User: The target is acetolactate synthase from Sporolactobacillus, possibly a single domain of it: MLRTIVATVSSGSNVLIRMTALMAKSAIRIESLHMQRSNTQENISRISMLVDVENERQTARYVNQLDRLVDVISVADMT

The starting binder is a nanobody, numbered sequentially along its chain: QVQLVESGGGLVQAGGSLRLSCAASGNLSGNYLMGWYRQTPGSQRELVATIIRNPYYDAGNTNYVDSVKGRFTISGDNAKNTVYLQMSSLKPEDTAVYYCNLYRDNPASDEIYNYWGQGTQVTVSS

In silico complex, binder last:
Amino acid sequence: MLRTIVATVSSGSNVLIRMTALMAKSAIRIESLHMQRSNTQENISRISMLVDVENERQTARYVNQLDRLVDVISVADMT
Amino acid sequence: QVQLVESGGGLVQAGGSLRLSCAASGNLSGNYLMGWYRQTPGSQRELVATIIRNPYYDAGNTNYVDSVKGRFTISGDNAKNTVYLQMSSLKPEDTAVYYCNLYRDNPASDEIYNYWGQGTQVTVSS
């Protein structure tokens, strides 16, 4: 099933590498990823991911794991 | 609501040191970005340093503007809900009002939490 996950992150880190590594460990398939630097708040970026998951529980676990990552400010399932 | 209280500003000679403190009060959950900005009259506030905070985890990644790298250090103390800016090797161009900032949003909503302190004056004499 396809889920849209949106995160707000500090843009001064390798957070993208950590997020995708966590996806690989969880066997979550990424369909698309977009990262855009904030125009209004310095050192902030937004990452939007379209992921293919087996169920909503897998999505919830991934979102909770992302929320614990260094440099992740906020994250939500936007589907 | 979150309240931010800055302290530690003052007058110091060039080459000197100051430590600014920003105590945050209120209910915080999840990650949030705290930082220091500074402003001189007639200019916009400029970023000085940021640190990621979390009340339950050590989330201390930091960033600095190039002009303060090696001279300023931002740090946090979860027990006191406080962020510090240790300023060393101060120069007259560091003279400004320093503001503490706390930023958090929720991407599932249009809620943005962007709180500012009242500011503390730092004056560096030659």
């Amino acid at each position: 099933m396809l889920r849209t996950i949106v995160a707000t992150v500090s843009s001064g880190s390798n957070v993208l590498i950590r997020m995708t590594a966590l996806m690989a460990k969880s066997a979550i398939r990424i369909e698309s990823l977009h990262m855009q630097r904030s125009n209004t708040q310095e050192n902030i970026s937004r990452i939007s991911m379209l992921v293919d998951v087996e169920n909503e529980r897998q999505t919830a676990r991934y979102v909770n794991q992302l929320d614990r990552l260094v440099d992740v400010i906020s994250v939500a399932d936007m589907t | 609501q979150v309240q931010l209280v800055e302290s530690g500003g003052g007058l110091v000679q060039a080459g000197g040191s100051l430590r600014l403190s920003c105590a945050a009060s209120g209910n915080l959950s999840g990650n949030y970005l705290m930082g220091w900005y500074r402003q001189t009259p007639g200019s916009q506030r400029e970023l000085v340093a940021t640190i990621i905070r979390n009340p339950y985890y050590d989330a201390g990644n930091t960033n600095y503007v190039d002009s303060v790298k090696g001279r300023f250090t931002i740090s946090g103390d979860n027990a006191k809900n406080t962020v510090y800016l240790q300023m060393s090797s101060l120069k007259p161009e560091d003279t400004a009002v320093y503001y503490c900032n706390l930023y958090r949003d929720n991407p599932a909503s249009d809620e943005i939490y962007n709180y500012w302190g009242q500011g503390t004056q730092v004056t560096v004499s030659s």

What is the site like?

Model: It is mostly strand and loop, spanning target residues 6–11, 41–46 and 67–78, with Asp67 and Arg68 in a helix. Every structure and binding effect here is computed rather than measured. The starting nanobody is our initial reference, the design a trial is compared with, and the prediction cannot place it reliably.

User: The first trial is N101Y/P107D, both in the binder's CDR3. What happens?

Model: Neither original residue has contacts that can be trusted. The pair scores below the reference. The placement stays uncertain, so contacts offer no explanation and neither mutation can be singled out.

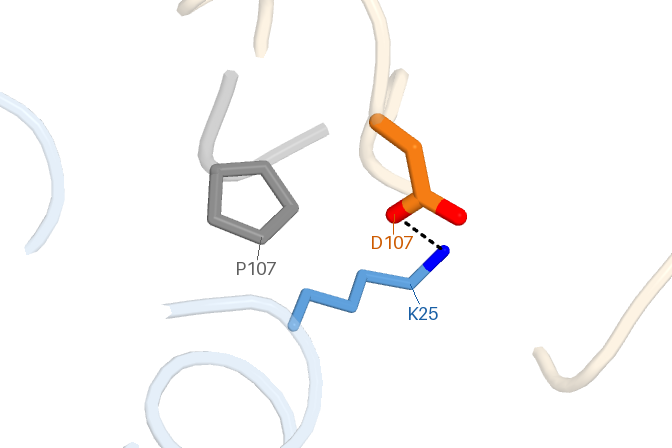
P107D near target Lys25, with the old binder overlaid on the new pose, the old side chain gray, the new one orange and target residues blue. These views use one predicted model apiece and draw its polar contacts as dashes; only those that persist from model to model count as bonds in the text.

User: What about N101A/P107L, at the same positions?

Model: Computed binding goes up, and this becomes the reference. A definite pose emerges, with Leu107 lying against the target's Val6, Arg46, Ser74, Val75 and Ala76, while Ala101 has no consistent partner. Leucine plausibly suits this largely nonpolar strand surface, though the trial cannot divide the credit.

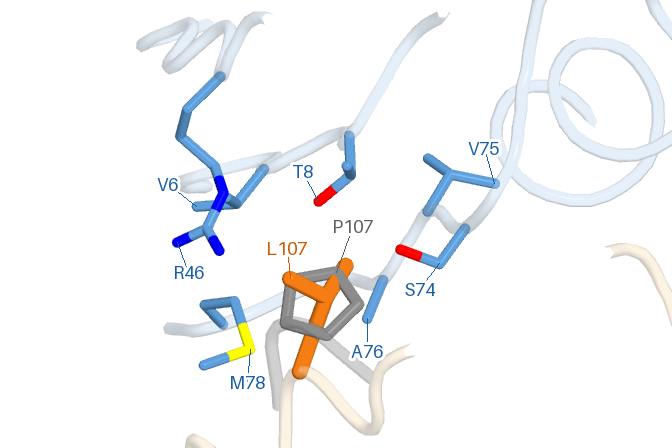
P107L with target Val6, Arg46, Ser74, Val75 and Ala76.

User: L107Q changes the leucine on that patch. How does it fare?

Model: It comes out far behind in the prediction, and the pose becomes unreliable. Glutamine is similar in size but ends in a polar amide, which suggests that the patch needs a hydrophobic occupant.

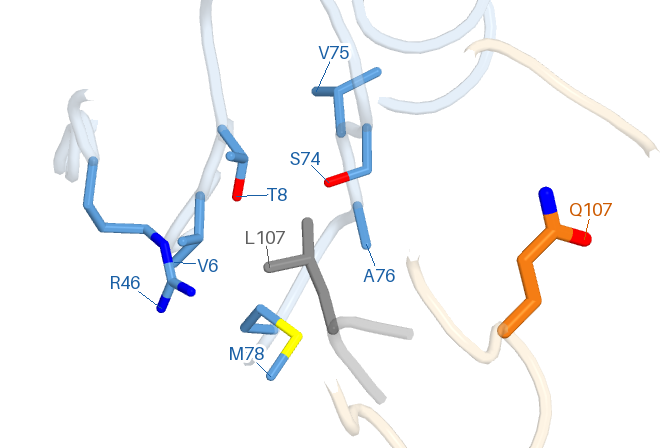
L107Q overlaid on the earlier pose, with target Val6, Arg46 and Ser74 to Ala76.

User: And Y32G, in CDR1?

Model: The binder's Tyr32 only grazes target Ile73. The mutation is predicted to be harmful, leaving no dependable pose. So light a contact hardly explains that; perhaps the ring supports the loop, or glycine makes it too flexible.

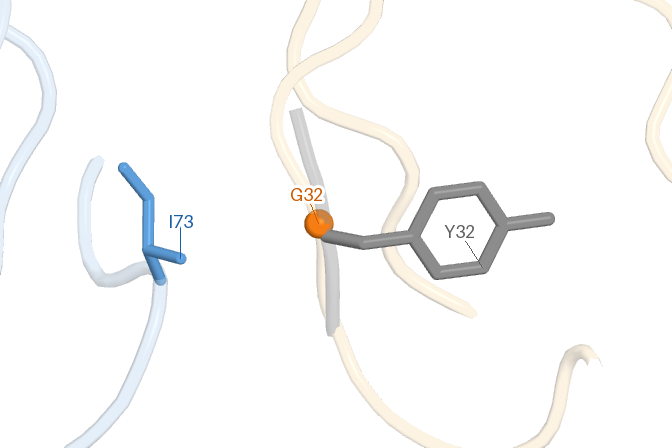
Y32G beside target Ile73.

User: What does Y56L do in CDR2?

Model: The binder's Tyr56 rests against target Arg68. The leucine variant is inferior by the score and cannot be placed with confidence. An aromatic face can lie along arginine's flat, charged end, which a branched aliphatic group probably does less well.

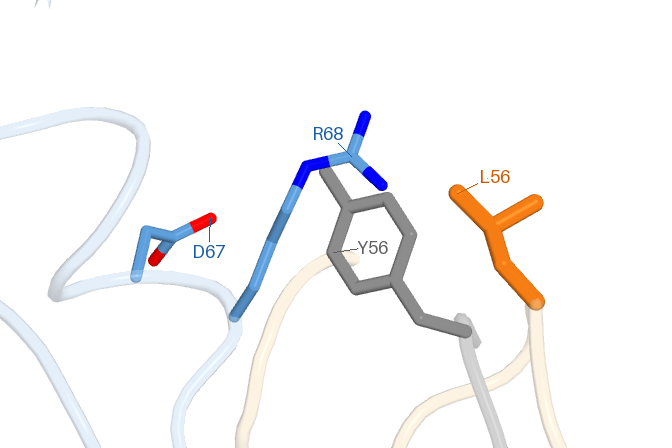
Y56L overlaid on the earlier pose, near target Asp67 and Arg68.

User: Y103F removes a hydroxyl in CDR3. What is the result?

Model: The binder's Tyr103 sits against the target's Thr8, Gln41, Ile44 and Ile73. Computed binding goes down sharply, and the pose is no longer well defined. The hydroxyl may matter in this particular design, but it shows no hydrogen bond to the target, so the contacts leave the drop unexplained.

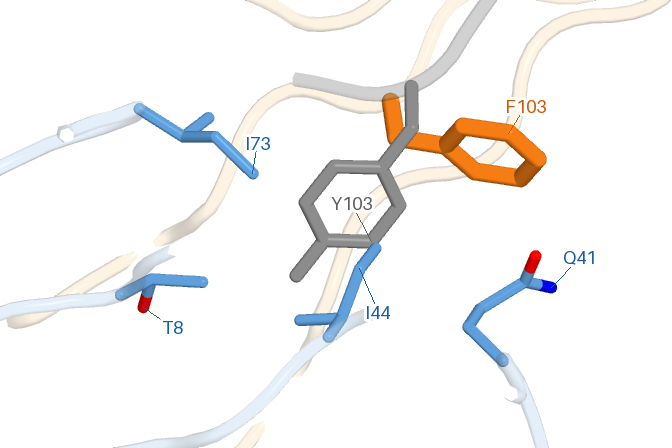
Y103F among target Thr8, Gln41, Ile44 and Ile73.

User: How about Y57I/N114T?

Model: In the reference, Tyr57 of CDR2 leans on target Val70, and Asn114 of CDR3 hydrogen-bonds to target Gln41. The pair scores far below it, with no clear placement. Isoleucine offers less surface than the ring, and threonine has a shorter reach than asparagine; either could be responsible.

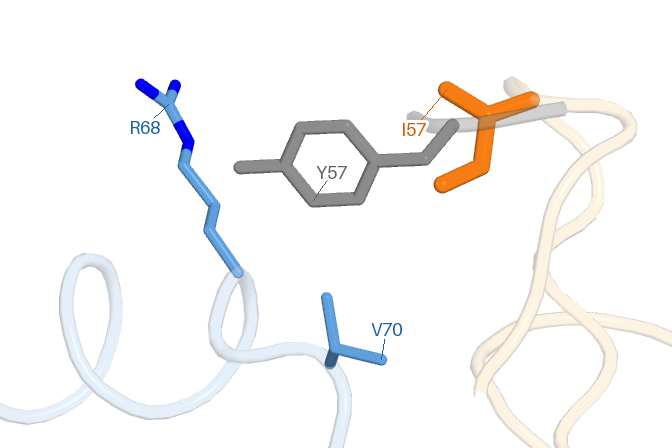
Y57I near target Arg68 and Val70.

User: And L107K/N114T?

Model: These replace the leucine on the target's Val6 patch and the asparagine bonded to its Gln41. The combination is predicted to be very harmful, and no settled pose remains. Lysine would bring positive charge onto a nonpolar surface beside target Arg46, a plausible cost, but N114T may contribute too.

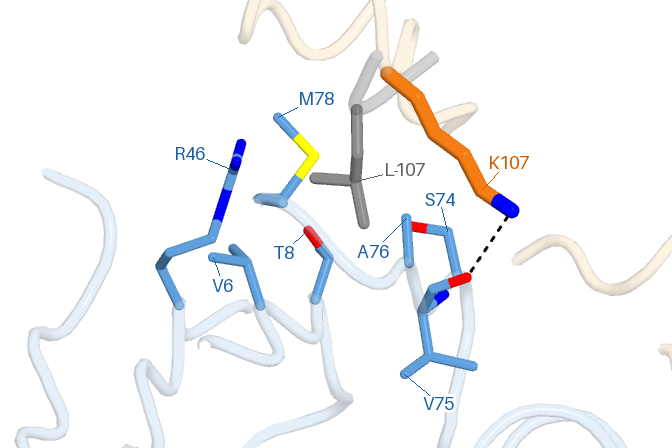
L107K with target Val6, Arg46 and Ser74 to Ala76.

User: What does Y56P give?

Model: It replaces the tyrosine lying against target Arg68, and it comes out behind in the prediction. The binder's position becomes uncertain. As with leucine, the aromatic face is gone, and proline may also constrain the loop awkwardly.

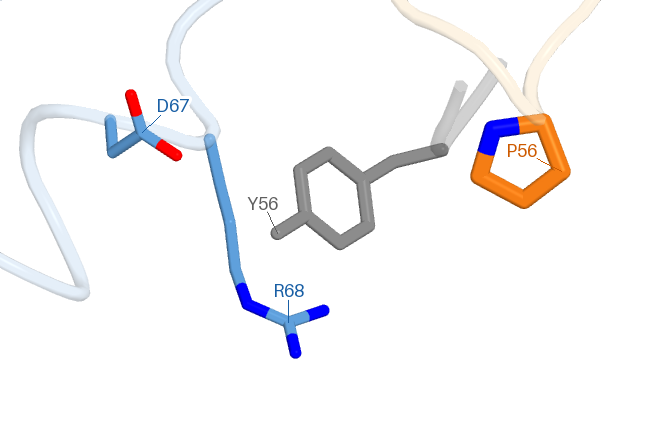
Y56P overlaid on the earlier pose, near target Asp67 and Arg68.

User: What about I52S, also in CDR2?

Model: The binder's Ile52 touches the target's Ser10 and Asp71. Serine is superior by the score, so the reference now includes it. Ser52 hydrogen-bonds to the backbone of target Val70, and the binder's Asn54 gains a bond to the backbone of target Leu69. Meanwhile, binder Asn61 loses its contact with target Val70, and binder Tyr103 its contact with target Thr8. A small polar residue probably fits these polar neighbours better and lets CDR2 reach the target's main chain.

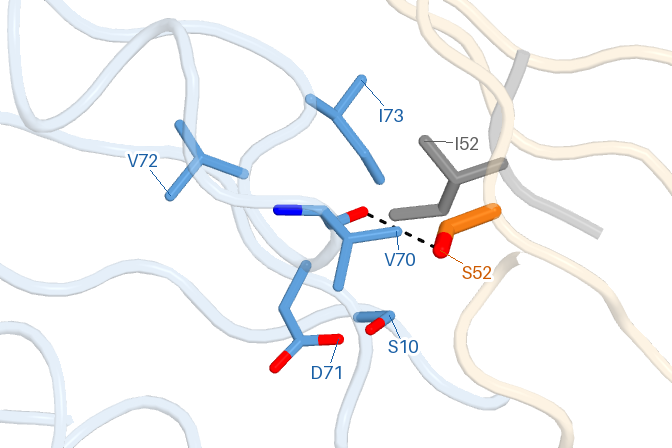
I52S with target Ser10, Val70 and Asp71.

User: A101N restores the starting residue at that position. What follows?

Model: The binder's Ala101 has no regular contact with the target. The mutation is predicted to be helpful and is carried forward. Asn101 has no regular contact either, so any benefit is presumably indirect, perhaps through support at the base of CDR3.

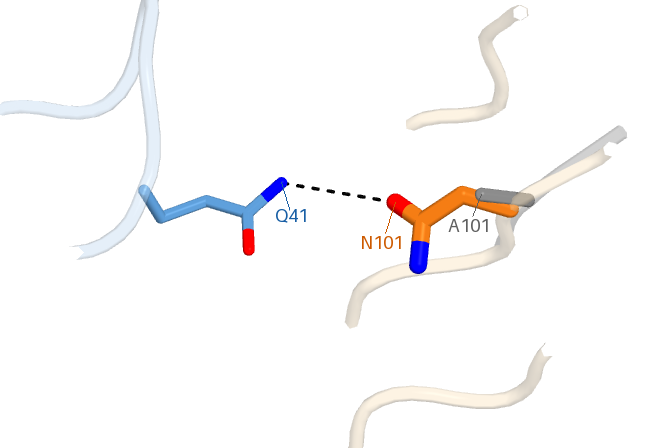
A101N near target Gln41.

User: How does N31Y do, in CDR1?

Model: The binder's Asn31 hydrogen-bonds to the backbone of the target's Asp67 and Val72, and touches its Ile73. Tyrosine scores far below the reference, without a trustworthy pose. A compact amide can bridge those main-chain groups, whereas a bulky ring probably loses the bonds and crowds the site.

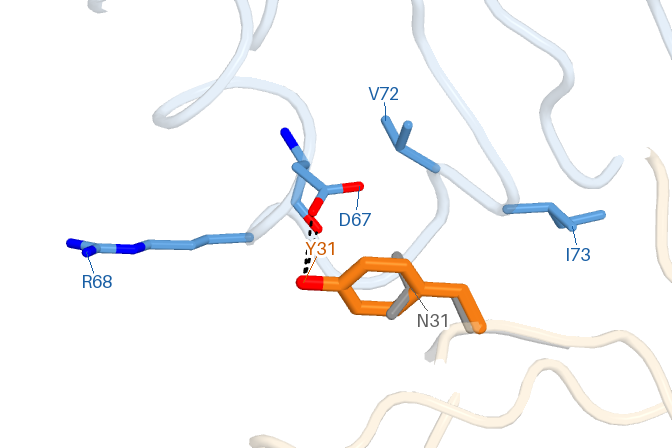
N31Y with target Asp67, Arg68, Val72 and Ile73.

User: What happens with Y103F/R104K?

Model: The binder's Tyr103 now contacts the target's Gln41, Ile44 and Ile73, while its Arg104 just brushes that Ile73. The pair comes out ahead in the prediction and becomes the reference. Phe103 keeps the tyrosine's partners, and Lys104 has no lasting target contact. In the binder's framework, Asn61 leaves target Asp71 and hydrogen-bonds to target Ser10 and the backbone of Ser11.

Y103F alone was strongly unfavorable earlier, so its effect seems to depend on context. The difference could come from Lys104, or from Ser52 and Asn101, which have entered since. Neither mutation in this pair can take the credit alone.

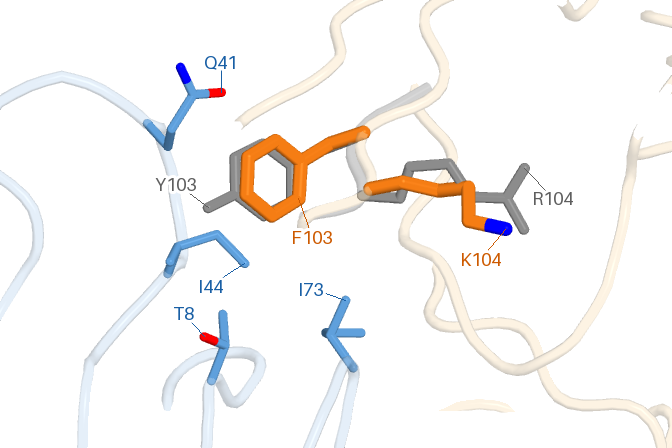
Y103F/R104K with target Thr8, Gln41, Ile44 and Ile73.

User: And D105W, further along CDR3?

Model: The binder's Asp105 sits against target Thr8, hydrogen-bonds to it and to Ser74, and forms a salt bridge with target Arg46. Computed binding goes down steeply with tryptophan, and the prediction no longer settles on a pose. The likely reason is that a large neutral ring cannot replace a small carboxylate held between hydroxyls and a positive charge.

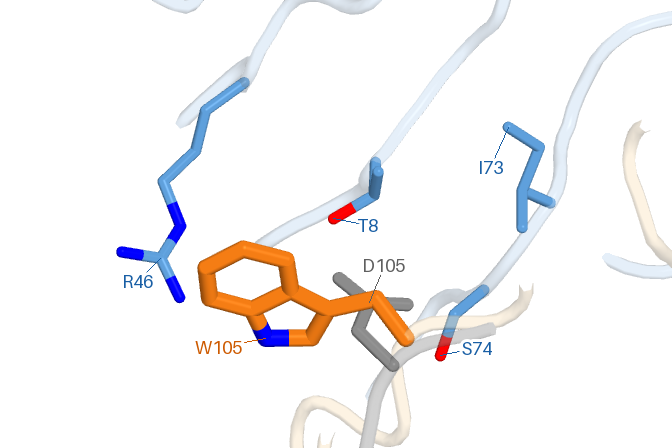
D105W with target Thr8, Arg46 and Ser74.

User: What does N54Y do in CDR2?

Model: In the current reference, Asn54 only skims the target's Arg68, Leu69 and Val70. The variant is far inferior by the score. Tyr54 does contact target Val70 and hydrogen-bond to the backbone of Asp71, but its neighbours change partners. The binder's Ser52 trades its bond to the target's Val70 backbone for one to Asp71, and the binder's Asn61 abandons target Ser10 and Ser11 for that same aspartate. The ring seems to make its own contacts at the expense of a more favorable arrangement around it.

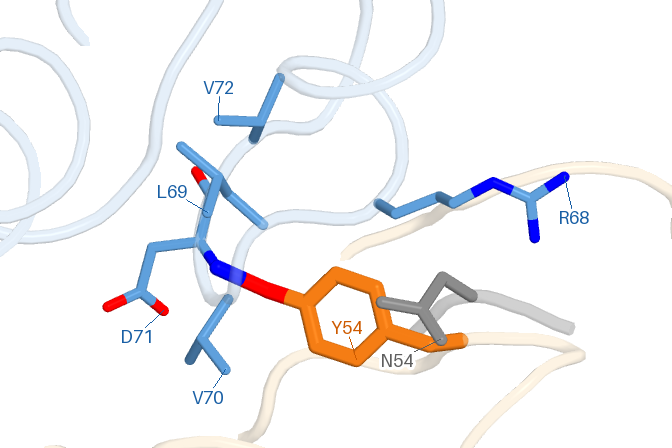
N54Y with target residues Arg68 to Val72.

User: How about Y56E/L107R?

Model: The binder's Tyr56 lies against target Arg68, and its Leu107 covers the target's Val6, Arg46 and Ser74 to Ala76. The pair falls far behind in the prediction, with no reliable placement. Glutamate might in principle pair with Arg68, but nothing here demonstrates that, and the new arginine would put like charge beside target Arg46. Both mutations fit earlier unfavorable patterns, and their shares cannot be separated.

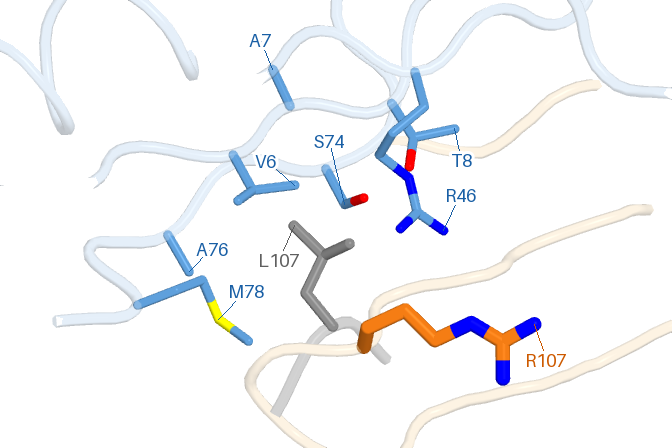
L107R overlaid on the earlier pose, with target Val6, Arg46, Ser74 and Ala76.

User: And Y56I?

Model: This also changes the ring against target Arg68, and it scores below the reference. Ile56 makes no sustained target contact. The binder's Asn31 picks up target Val70 and a bond to the Leu69 backbone, but its Ser52 now merely touches Val70, losing the backbone bond. The binder's Asn61 also loses its bonds to target Ser10 and Ser11. Hydrophobicity alone appears insufficient at position 56, where the ring may help hold CDR2 in place.

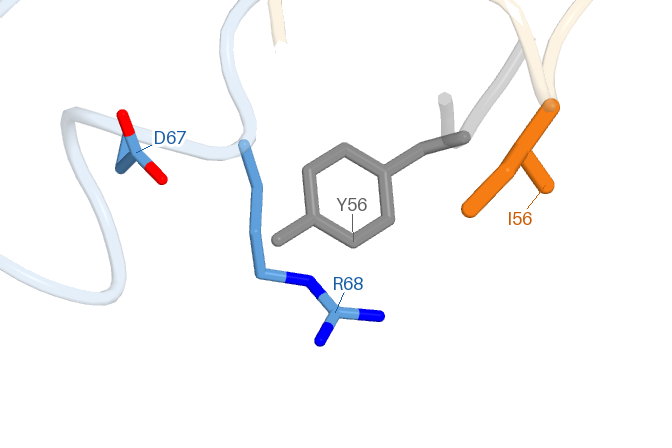
Y56I near target Asp67 and Arg68.

User: Which design is best overall?

Model: The reference established by Y103F/R104K. It differs from the start by I52S/Y103F/R104K/P107L, scores far above it, and has a confidently predicted interface.

Its sequence is: QVQLVESGGGLVQAGGSLRLSCAASGNLSGNYLMGWYRQTPGSQRELVATISRNPYYDAGNTNYVDSVKGRFTISGDNAKNTVYLQMSSLKPEDTAVYYCNLFKDNLASDEIYNYWGQGTQVTVSS

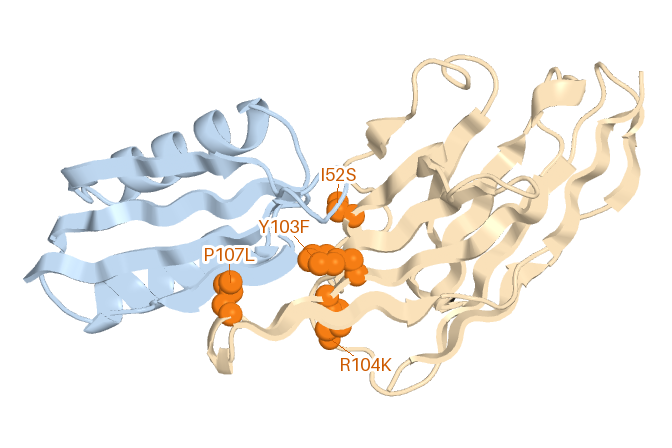
The final complex, with the target pale blue, the binder pale orange and side chains that differ from the start as orange spheres.

User: So what does this target want from a binder?

Model: On the target's strands, the predictions favor hydrophobic cover beside a precise polar contact. The binder's Leu107 occupies the patch around target Val6 and Ala76, and its Asp105 engages target Thr8, Ser74 and Arg46. An aromatic ring at binder position 103 meets target Gln41, Ile44 and Ile73, with phenylalanine favored only in the later design, alongside Lys104.

Along target residues 67–72, they favor small polar side chains that reach the backbone, namely the binder's Asn31 and Ser52, plus Tyr56 against target Arg68. Binder Tyr32 and Asn101 are preferred despite little or no direct contact. Binder Tyr57 on target Val70 and Asn114 on target Gln41 look worth keeping, though neither is tested alone. The model also shows untested support from the binder's Leu33, Leu47, Thr50, Asn61 and Asn63, around the target's Ser10, Ser11 and residues 42–44.

The predictions argue against polar or charged residues at binder position 107, bulky rings at 31, 54 or 105, glycine at 32, and giving up the aromatic ring at 56.